Q: The target is a ThiS family protein from Halobellus limi.

Target sequence: MDVTVYGPLRSATGGKRVSVDFEGGTVRDAVDAVVAAYPRAEGHLFGDDGRLASSVRLAVDGTAAEPDDPCPADASLSIHPAMRGG

Starting binder sequence: ESLEEVALRAFRRVRGKRSFKERLEVLREEFPDDPSGAKLRARLFNRAVEDGSLAGLKKFVYMFAKASGASEEEAEEAKKRVAEAIERLLQ

Predicted structure:
Amino acid sequence: MDVTVYGPLRSATGGKRVSVDFEGGTVRDAVDAVVAAYPRAEGHLFGDDGRLASSVRLAVDGTAAEPDDPCPADASLSIHPAMRGG
Amino acid sequence: ESLEEVALRAFRRVRGKRSFKERLEVLREEFPDDPSGAKLRARLFNRAVEDGSLAGLKKFVYMFAKASGASEEEAEEAKKRVAEAIERLLQ
Repeated sequence: MDVTVYGPLRSATGGKRVSVDFEGGTVRDAVDAVVAAYPRAEGHLFGDDGRLASSVRLAVDGTAAEPDDPCPADASLSIHPAMRGG
Repeated sequence: ESLEEVALRAFRRVRGKRSFKERLEVLREEFPDDPSGAKLRARLFNRAVEDGSLAGLKKFVYMFAKASGASEEEAEEAKKRVAEAIERLLQ
């Protein structure tokens, strides 16, 4: 699965575009796979309660997606992290 | 002790807890050599227990096996064995 990340996530992945092994599932499952591969992304996406921050934006194959939407194994995922003033 | 044995014990212990904080403490105890990754692991095991979702946990098991010196084939097998064992417990 090809993943494009934005903002401070690029530091966590070491680049804007990365590839992650993913066997399909939901968009939430795909995000879990990305963070397992790039552990430093955890704090940009999830709070201390383990929940995905509501301000995170996701897209699958260029179309805005919700965490429970289907995500094919060969999709392109885009992740915009939670953005707060500072 | 094998990664499968540790992961299954961690899953059963997490399943027995009610809060994320308690589950985090379980993962700190079960994987003490990487305390900074405890939040990630707690979230992935919590997803397995609460939602039956193994995508992140499979990736963790694979990456952990590789980091411990496993070959590509051994890491893939460890991922499959752990996932299958947890799936049986979820039934």

A: All structures and binding effects here are predictions from modelled interfaces, not measurements.

Q: In the first round, is the binder with L40E, R47Q and K59E predicted to bind more strongly than the starting sequence?

A: No, far more weakly, with no reliable pose. In the starting binder, Leu40 rests against target Val35, Ala36, Pro39 and Glu42, Arg47 forms salt bridges with target Asp29 and Asp32, and Lys59 with target Asp21. Making the binder more negative probably suits this acidic surface poorly.

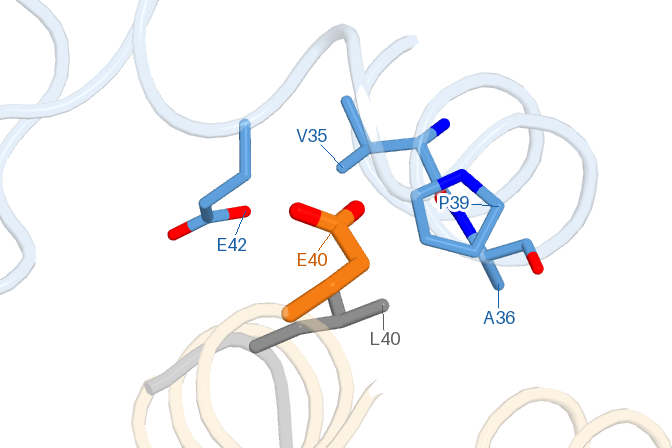
L40E, overlaid on the earlier pose near target Val35, Ala36, Pro39 and Glu42, with the old side chain gray, the new orange and the target blue. The close-ups each come from a single predicted structure, whose polar contacts are dashed; a bond that most other predictions lack is treated as absent in the text.

Q: What's the predicted effect of S53V on binding?

A: Strongly negative. The binder's loop residue Ser53 hydrogen-bonds to target Asp29. Valine lacks the hydroxyl for that bond, which may be why the pose becomes uncertain.

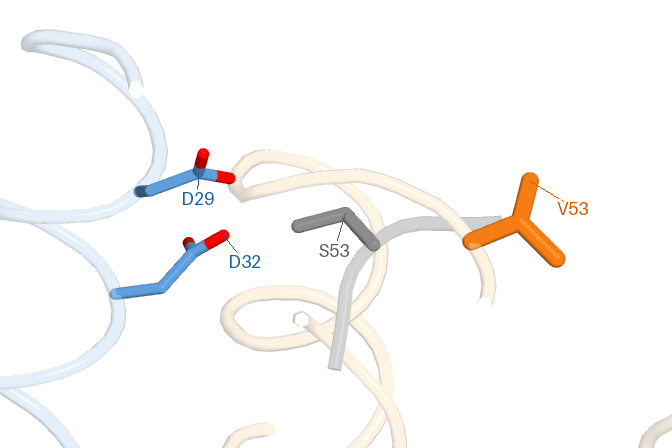
S53V, overlaid on the earlier pose near target Asp29 and Asp32.

Q: Would the F20I, K39R, E76Q variant be expected to bind less well?

A: Yes, far less well, with no dependable placement. Binder Phe20 lies against the target loop from Asp48 to Gly50, Lys39 pairs with target Asp48, and Glu76 has no steady contact. Arginine keeps the charge, but its effect can't be separated from the others.

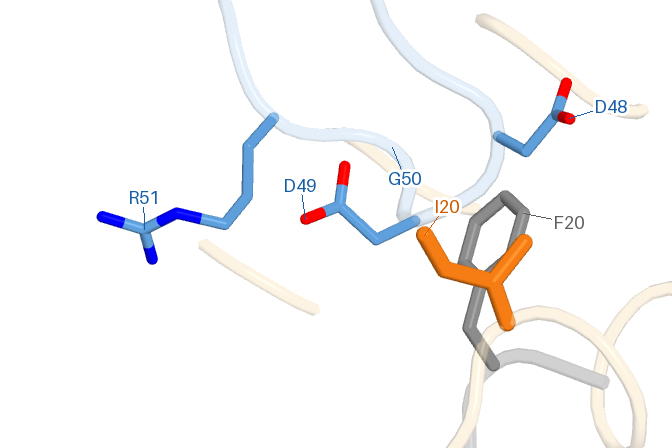
F20I, overlaid on the earlier pose near target Asp48, Asp49, Gly50 and Arg51.

Q: What happens to predicted affinity with R43Q?

A: It falls sharply, and the pose is unresolved. Arg43, in the binder's third helix, bridges target Asp32 and Glu42 while touching Phe46 and Gly50. Shorter, neutral glutamine cannot form those salt bridges, a likely cause.

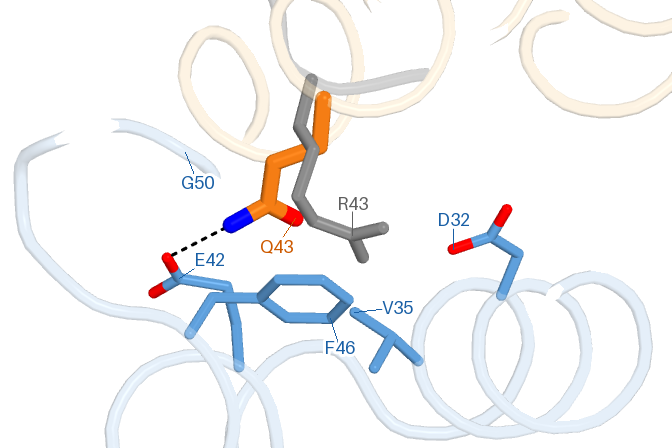
R43Q near target Asp32, Glu42, Phe46 and Gly50.

Q: Is F20I alone predicted to make a stronger binder?

A: No, a much weaker one, without a settled pose. Isoleucine is still hydrophobic, so the target's Asp48 to Gly50 loop seems to favor the broad, flat ring of binder Phe20. This edit could account for round three by itself.

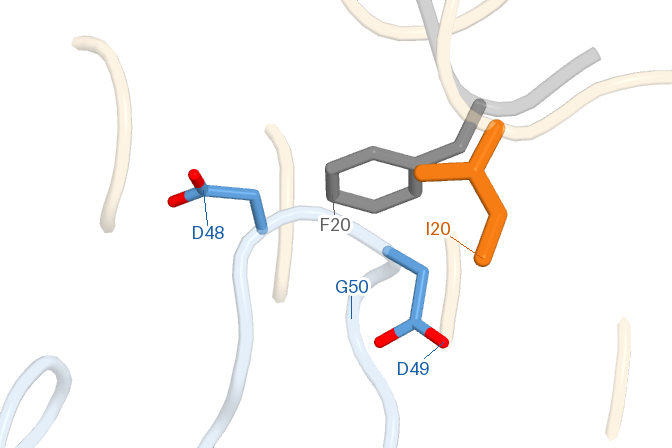
F20I, overlaid on the earlier pose near target Asp48, Asp49 and Gly50.

Q: What's the modelled effect of L40R, L44Q and F45I?

A: Very negative, leaving no credible pose. Binder Leu40 covers the largely nonpolar target patch around Val35, and Leu44 leans on target Asp32; both turn polar. Binder Phe45 has no steady target contact, though it might support the fold.

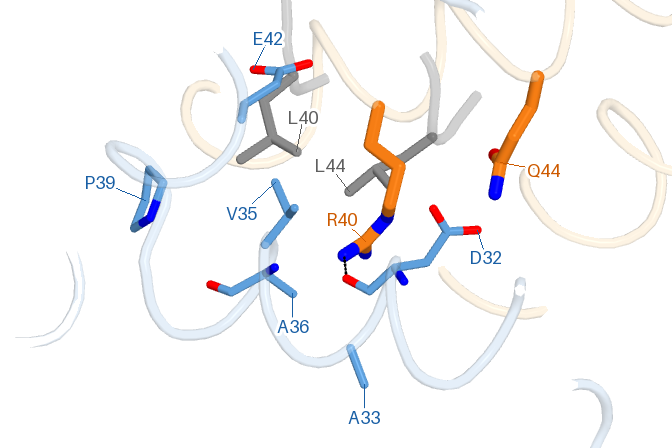
L40R and L44Q near target Asp32, Val35, Ala36, Pro39 and Glu42.

Q: Would L40V, R47D and A55Y give poorer predicted binding?

A: Yes, much poorer, and the placement is doubtful. In the binder, valine shortens residue 40, aspartate puts a negative charge where Arg47 pairs with target Asp29 and Asp32, and bulky tyrosine replaces Ala55 against that same Asp29. Any could contribute.

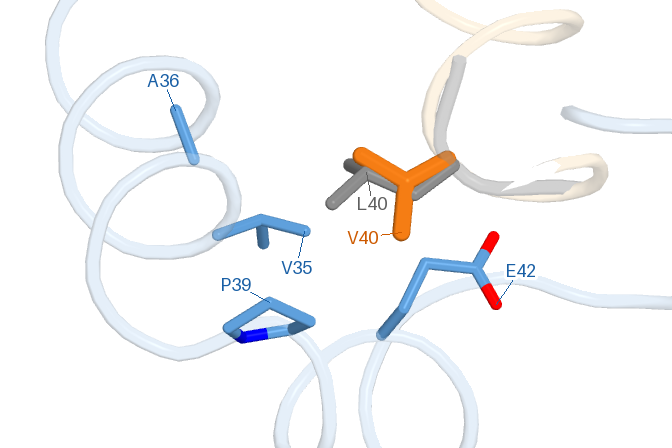
L40V near target Val35, Ala36, Pro39 and Glu42.

Q: What happens to computed affinity with L27I, L40I and A85S?

A: It rises, and this variant becomes the parent sequence. Binder Ile40 keeps leucine's contacts with target Val35, Pro39 and Glu42 but loses Ala36. Binder positions 27 and 85 have no steady target contact before or after. These contacts don't explain the gain, and no single edit can take credit.

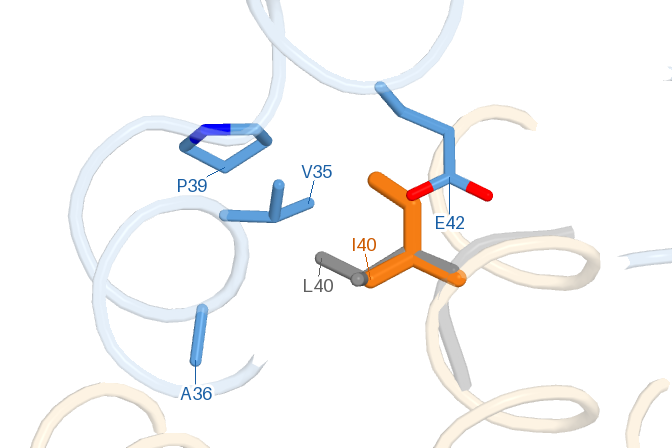
L40I near target Val35, Ala36, Pro39 and Glu42.

Q: Is the L44M, K58Q, K59H variant predicted to bind more strongly than this parent sequence?

A: No, far more weakly, with no trustworthy pose. Binder Leu44 touches target Asp32, Lys58 pairs with target Glu23, and Lys59 now lies along target Ala36 and Ala37. Giving up both lysines' positive charges plausibly hurts.

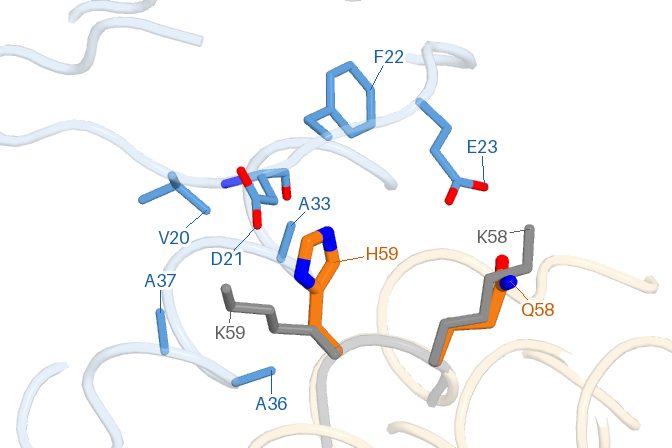
K58Q and K59H near target Asp21, Glu23, Ala36 and Ala37.

Q: What's the expected effect of I40V, S53E and K79P?

A: Strongly negative, and the binder finds no clear position. Its residue 40 shrinks against target Val35 and Pro39, and its Ser53 hydrogen bond gives way to a likely repulsion from target Asp29. Binder Lys79 only grazes target Glu23, but proline could disrupt its helix.

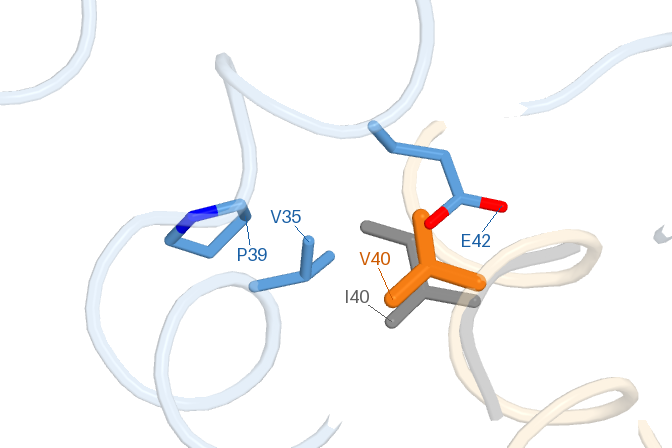
I40V, overlaid on the earlier pose near target Val35, Pro39 and Glu42.

Q: Would the L44I, A55E, K59Y variant bind less well in the predictions?

A: Yes, far less well, with an uncertain pose. Glutamate at binder position 55 would face target Asp29, probably unfavorably. The other edits reshape side chains touching target Asp32, Ala36 and Ala37, so the cause stays open.

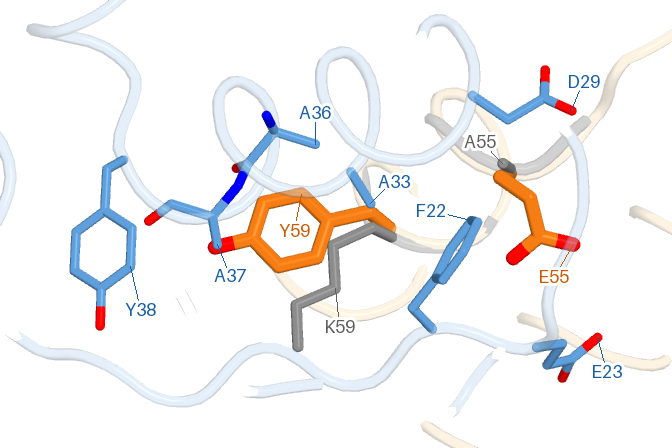
A55E and K59Y, overlaid on the earlier pose near target Asp29, Ala33, Ala36 and Ala37.

Q: What happens to predicted affinity when N46A is introduced?

A: It drops steeply, and no firm pose emerges. Binder Asn46 has no steady target contact, so contacts don't explain this. It might support the helix carrying the binder's Arg43 and Arg47.

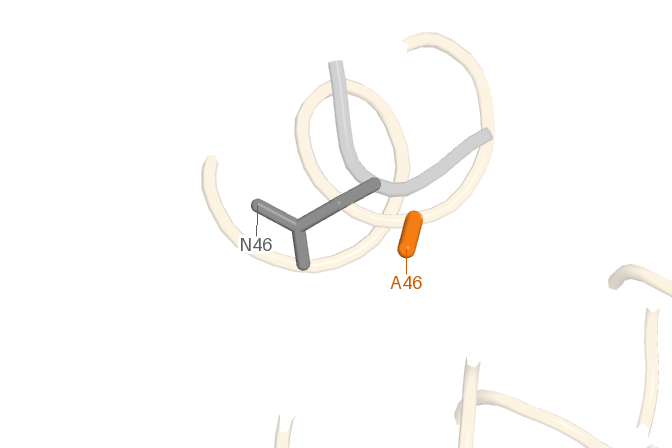
N46A, with no target residue close enough to draw.

Q: Do F20Q, K39A and G56M make a stronger predicted binder?

A: No, a much weaker one, with no convincing placement. The binder loses the Phe20 ring, now against target Asp49 and Gly50, and Lys39, which bonds to target Asp48 and the Gly47 backbone. Methionine may also crowd target Asp32, Ala33 and Ala36, which binder Gly56 just brushes.

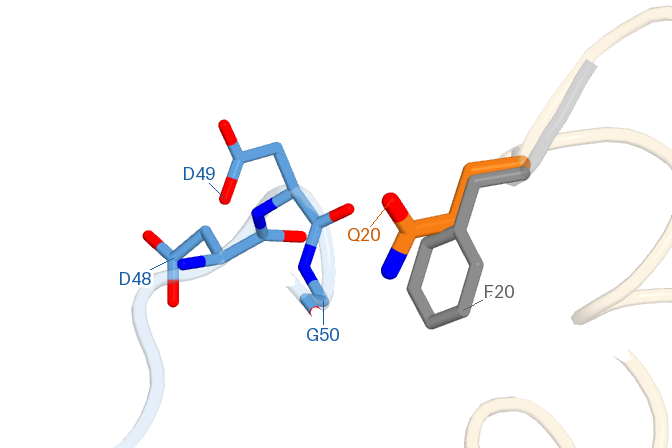
F20Q, overlaid on the earlier pose near target Asp48, Asp49 and Gly50.

Q: What's the computed effect of F20I, R43E and A55K?

A: Very negative, and the pose is unreliable. F20I was already costly alone, and binder Glu43 would likely repel target Asp32 and Glu42. Any benefit from binder Lys55 beside target Asp29 is hidden.

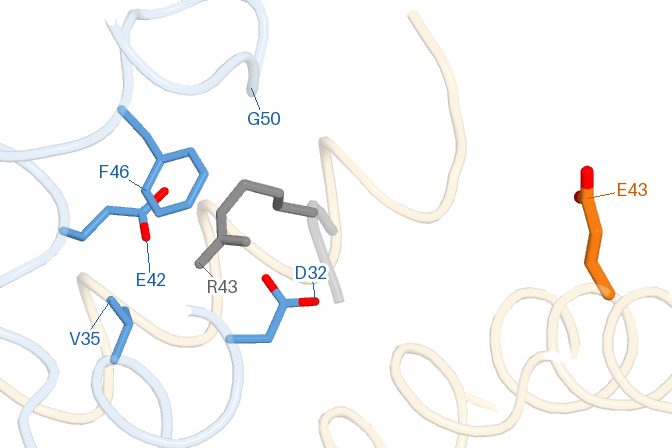
R43E, overlaid on the earlier pose near target Asp32, Glu42, Phe46 and Gly50.

Q: Would I40M, R43K and K58R be expected to weaken binding?

A: Yes, greatly, leaving the placement unresolved. Every charge is preserved, so shape probably matters too. Binder Lys43 may not span target Asp32 and Glu42 as arginine does, though the binder's changes facing target Val35 and Glu23 could also be responsible.

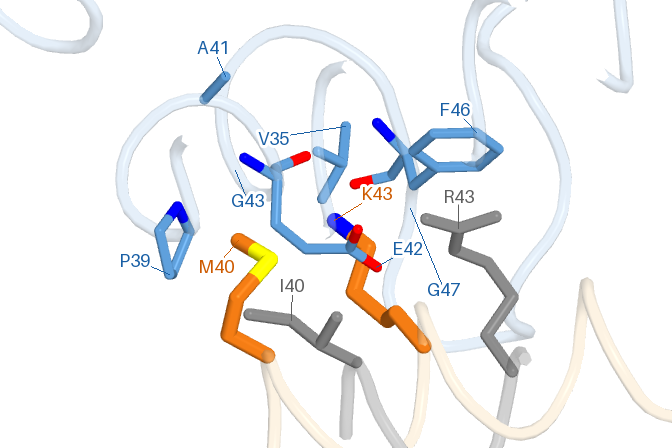
I40M and R43K near target Val35, Pro39, Glu42 and Phe46.

Q: What happens to modelled affinity with A70L?

A: It falls, though less severely than in the previous round. Neither alanine nor leucine in this binder loop touches the target steadily, so the contacts offer no explanation.

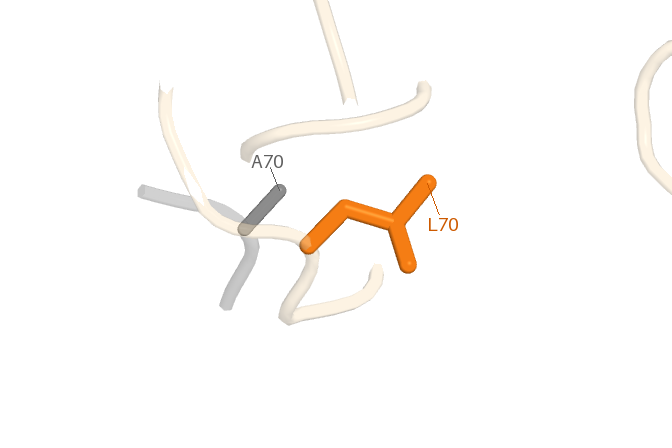
A70L, with no target residue near enough to show.

Q: Is the K39A, K59W, K79R variant predicted to be a stronger binder?

A: No, far weaker, without a dependable pose. Binder Ala39 cannot keep lysine's bonds to target Gly47 and Asp48, and Trp59 may be too bulky against target Ala36 and Ala37. Binder position 79 had only marginal contact with target Glu23.

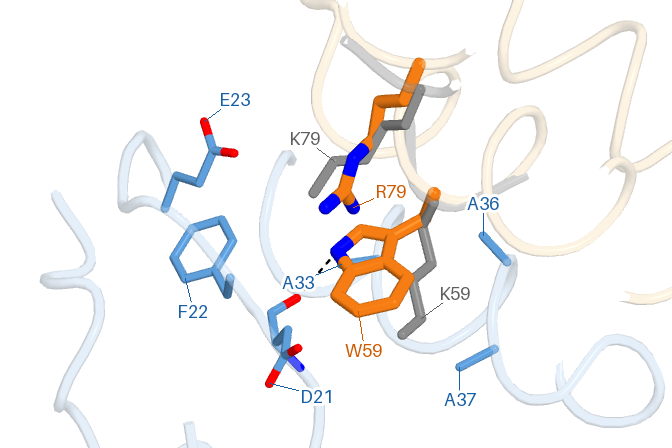
K59W and K79R near target Asp21, Glu23, Ala36 and Ala37.

Q: What's the predicted effect of F60Y?

A: Strongly positive, and it joins the parent sequence. Binder Phe60 only skims target Ala36, whereas Tyr60 sits against it. Binder Met63 also gains contact with target Ala37, and binder Phe20 regains target Asp48. The added hydroxyl has no identified hydrogen bond to the target, so the gain may reflect better overall seating.

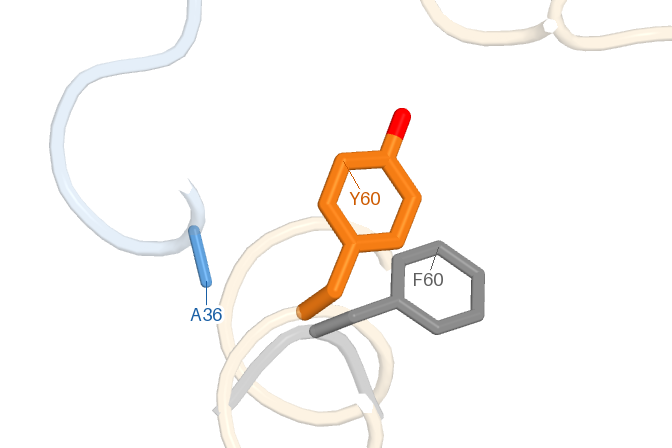
F60Y beside target Ala36.

Q: Which design is best overall?

A: The one carrying L27I, L40I, F60Y and A85S. Its modelled interface is confident, and its predicted binding is far better than the starting binder's.

Final sequence: ESLEEVALRAFRRVRGKRSFKERLEVIREEFPDDPSGAKIRARLFNRAVEDGSLAGLKKYVYMFAKASGASEEEAEEAKKRVAESIERLLQ

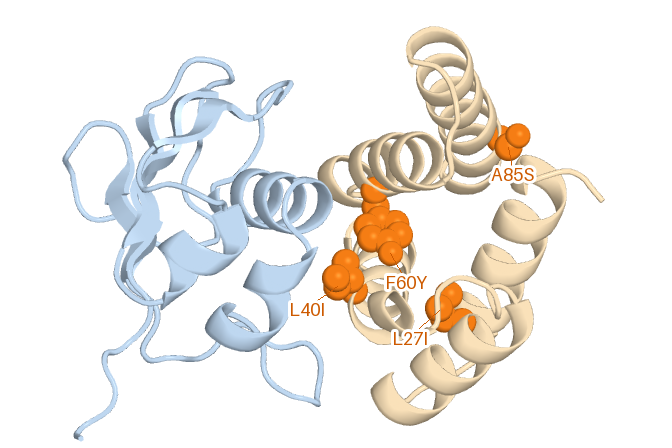
The final complex, with the target pale blue, the binder pale orange and side chains changed from the start as orange spheres.

Q: What does this target want from a binder?

A: The predictions favor positive side chains placed against its acidic residues: binder Arg43 between target Asp32 and Glu42, Arg47 at Asp29 and Asp32, Lys39 at Asp48, and Lys58 at Glu23. They also favor close packing, with the binder's Phe20 ring on the target's Asp48 to Gly50 loop, Ile40 on Val35 and Pro39, Leu44 on Asp32, and Lys59, Tyr60 and Met63 along the helix bearing Ala36 and Ala37. Beside target Asp29, they favor the binder's hydrogen-bonding Ser53 and small Ala55.

Single edits support the binder's Phe20, Arg43, Ser53 and Tyr60 most directly; the other preferences rest on contacts and combined edits. The predictions discourage losing those rings, that charge or that hydrogen bond, and probably adding acidic residues at the interface. Even binder Asn46 and Ala70, with no steady target contact, appear better left unchanged.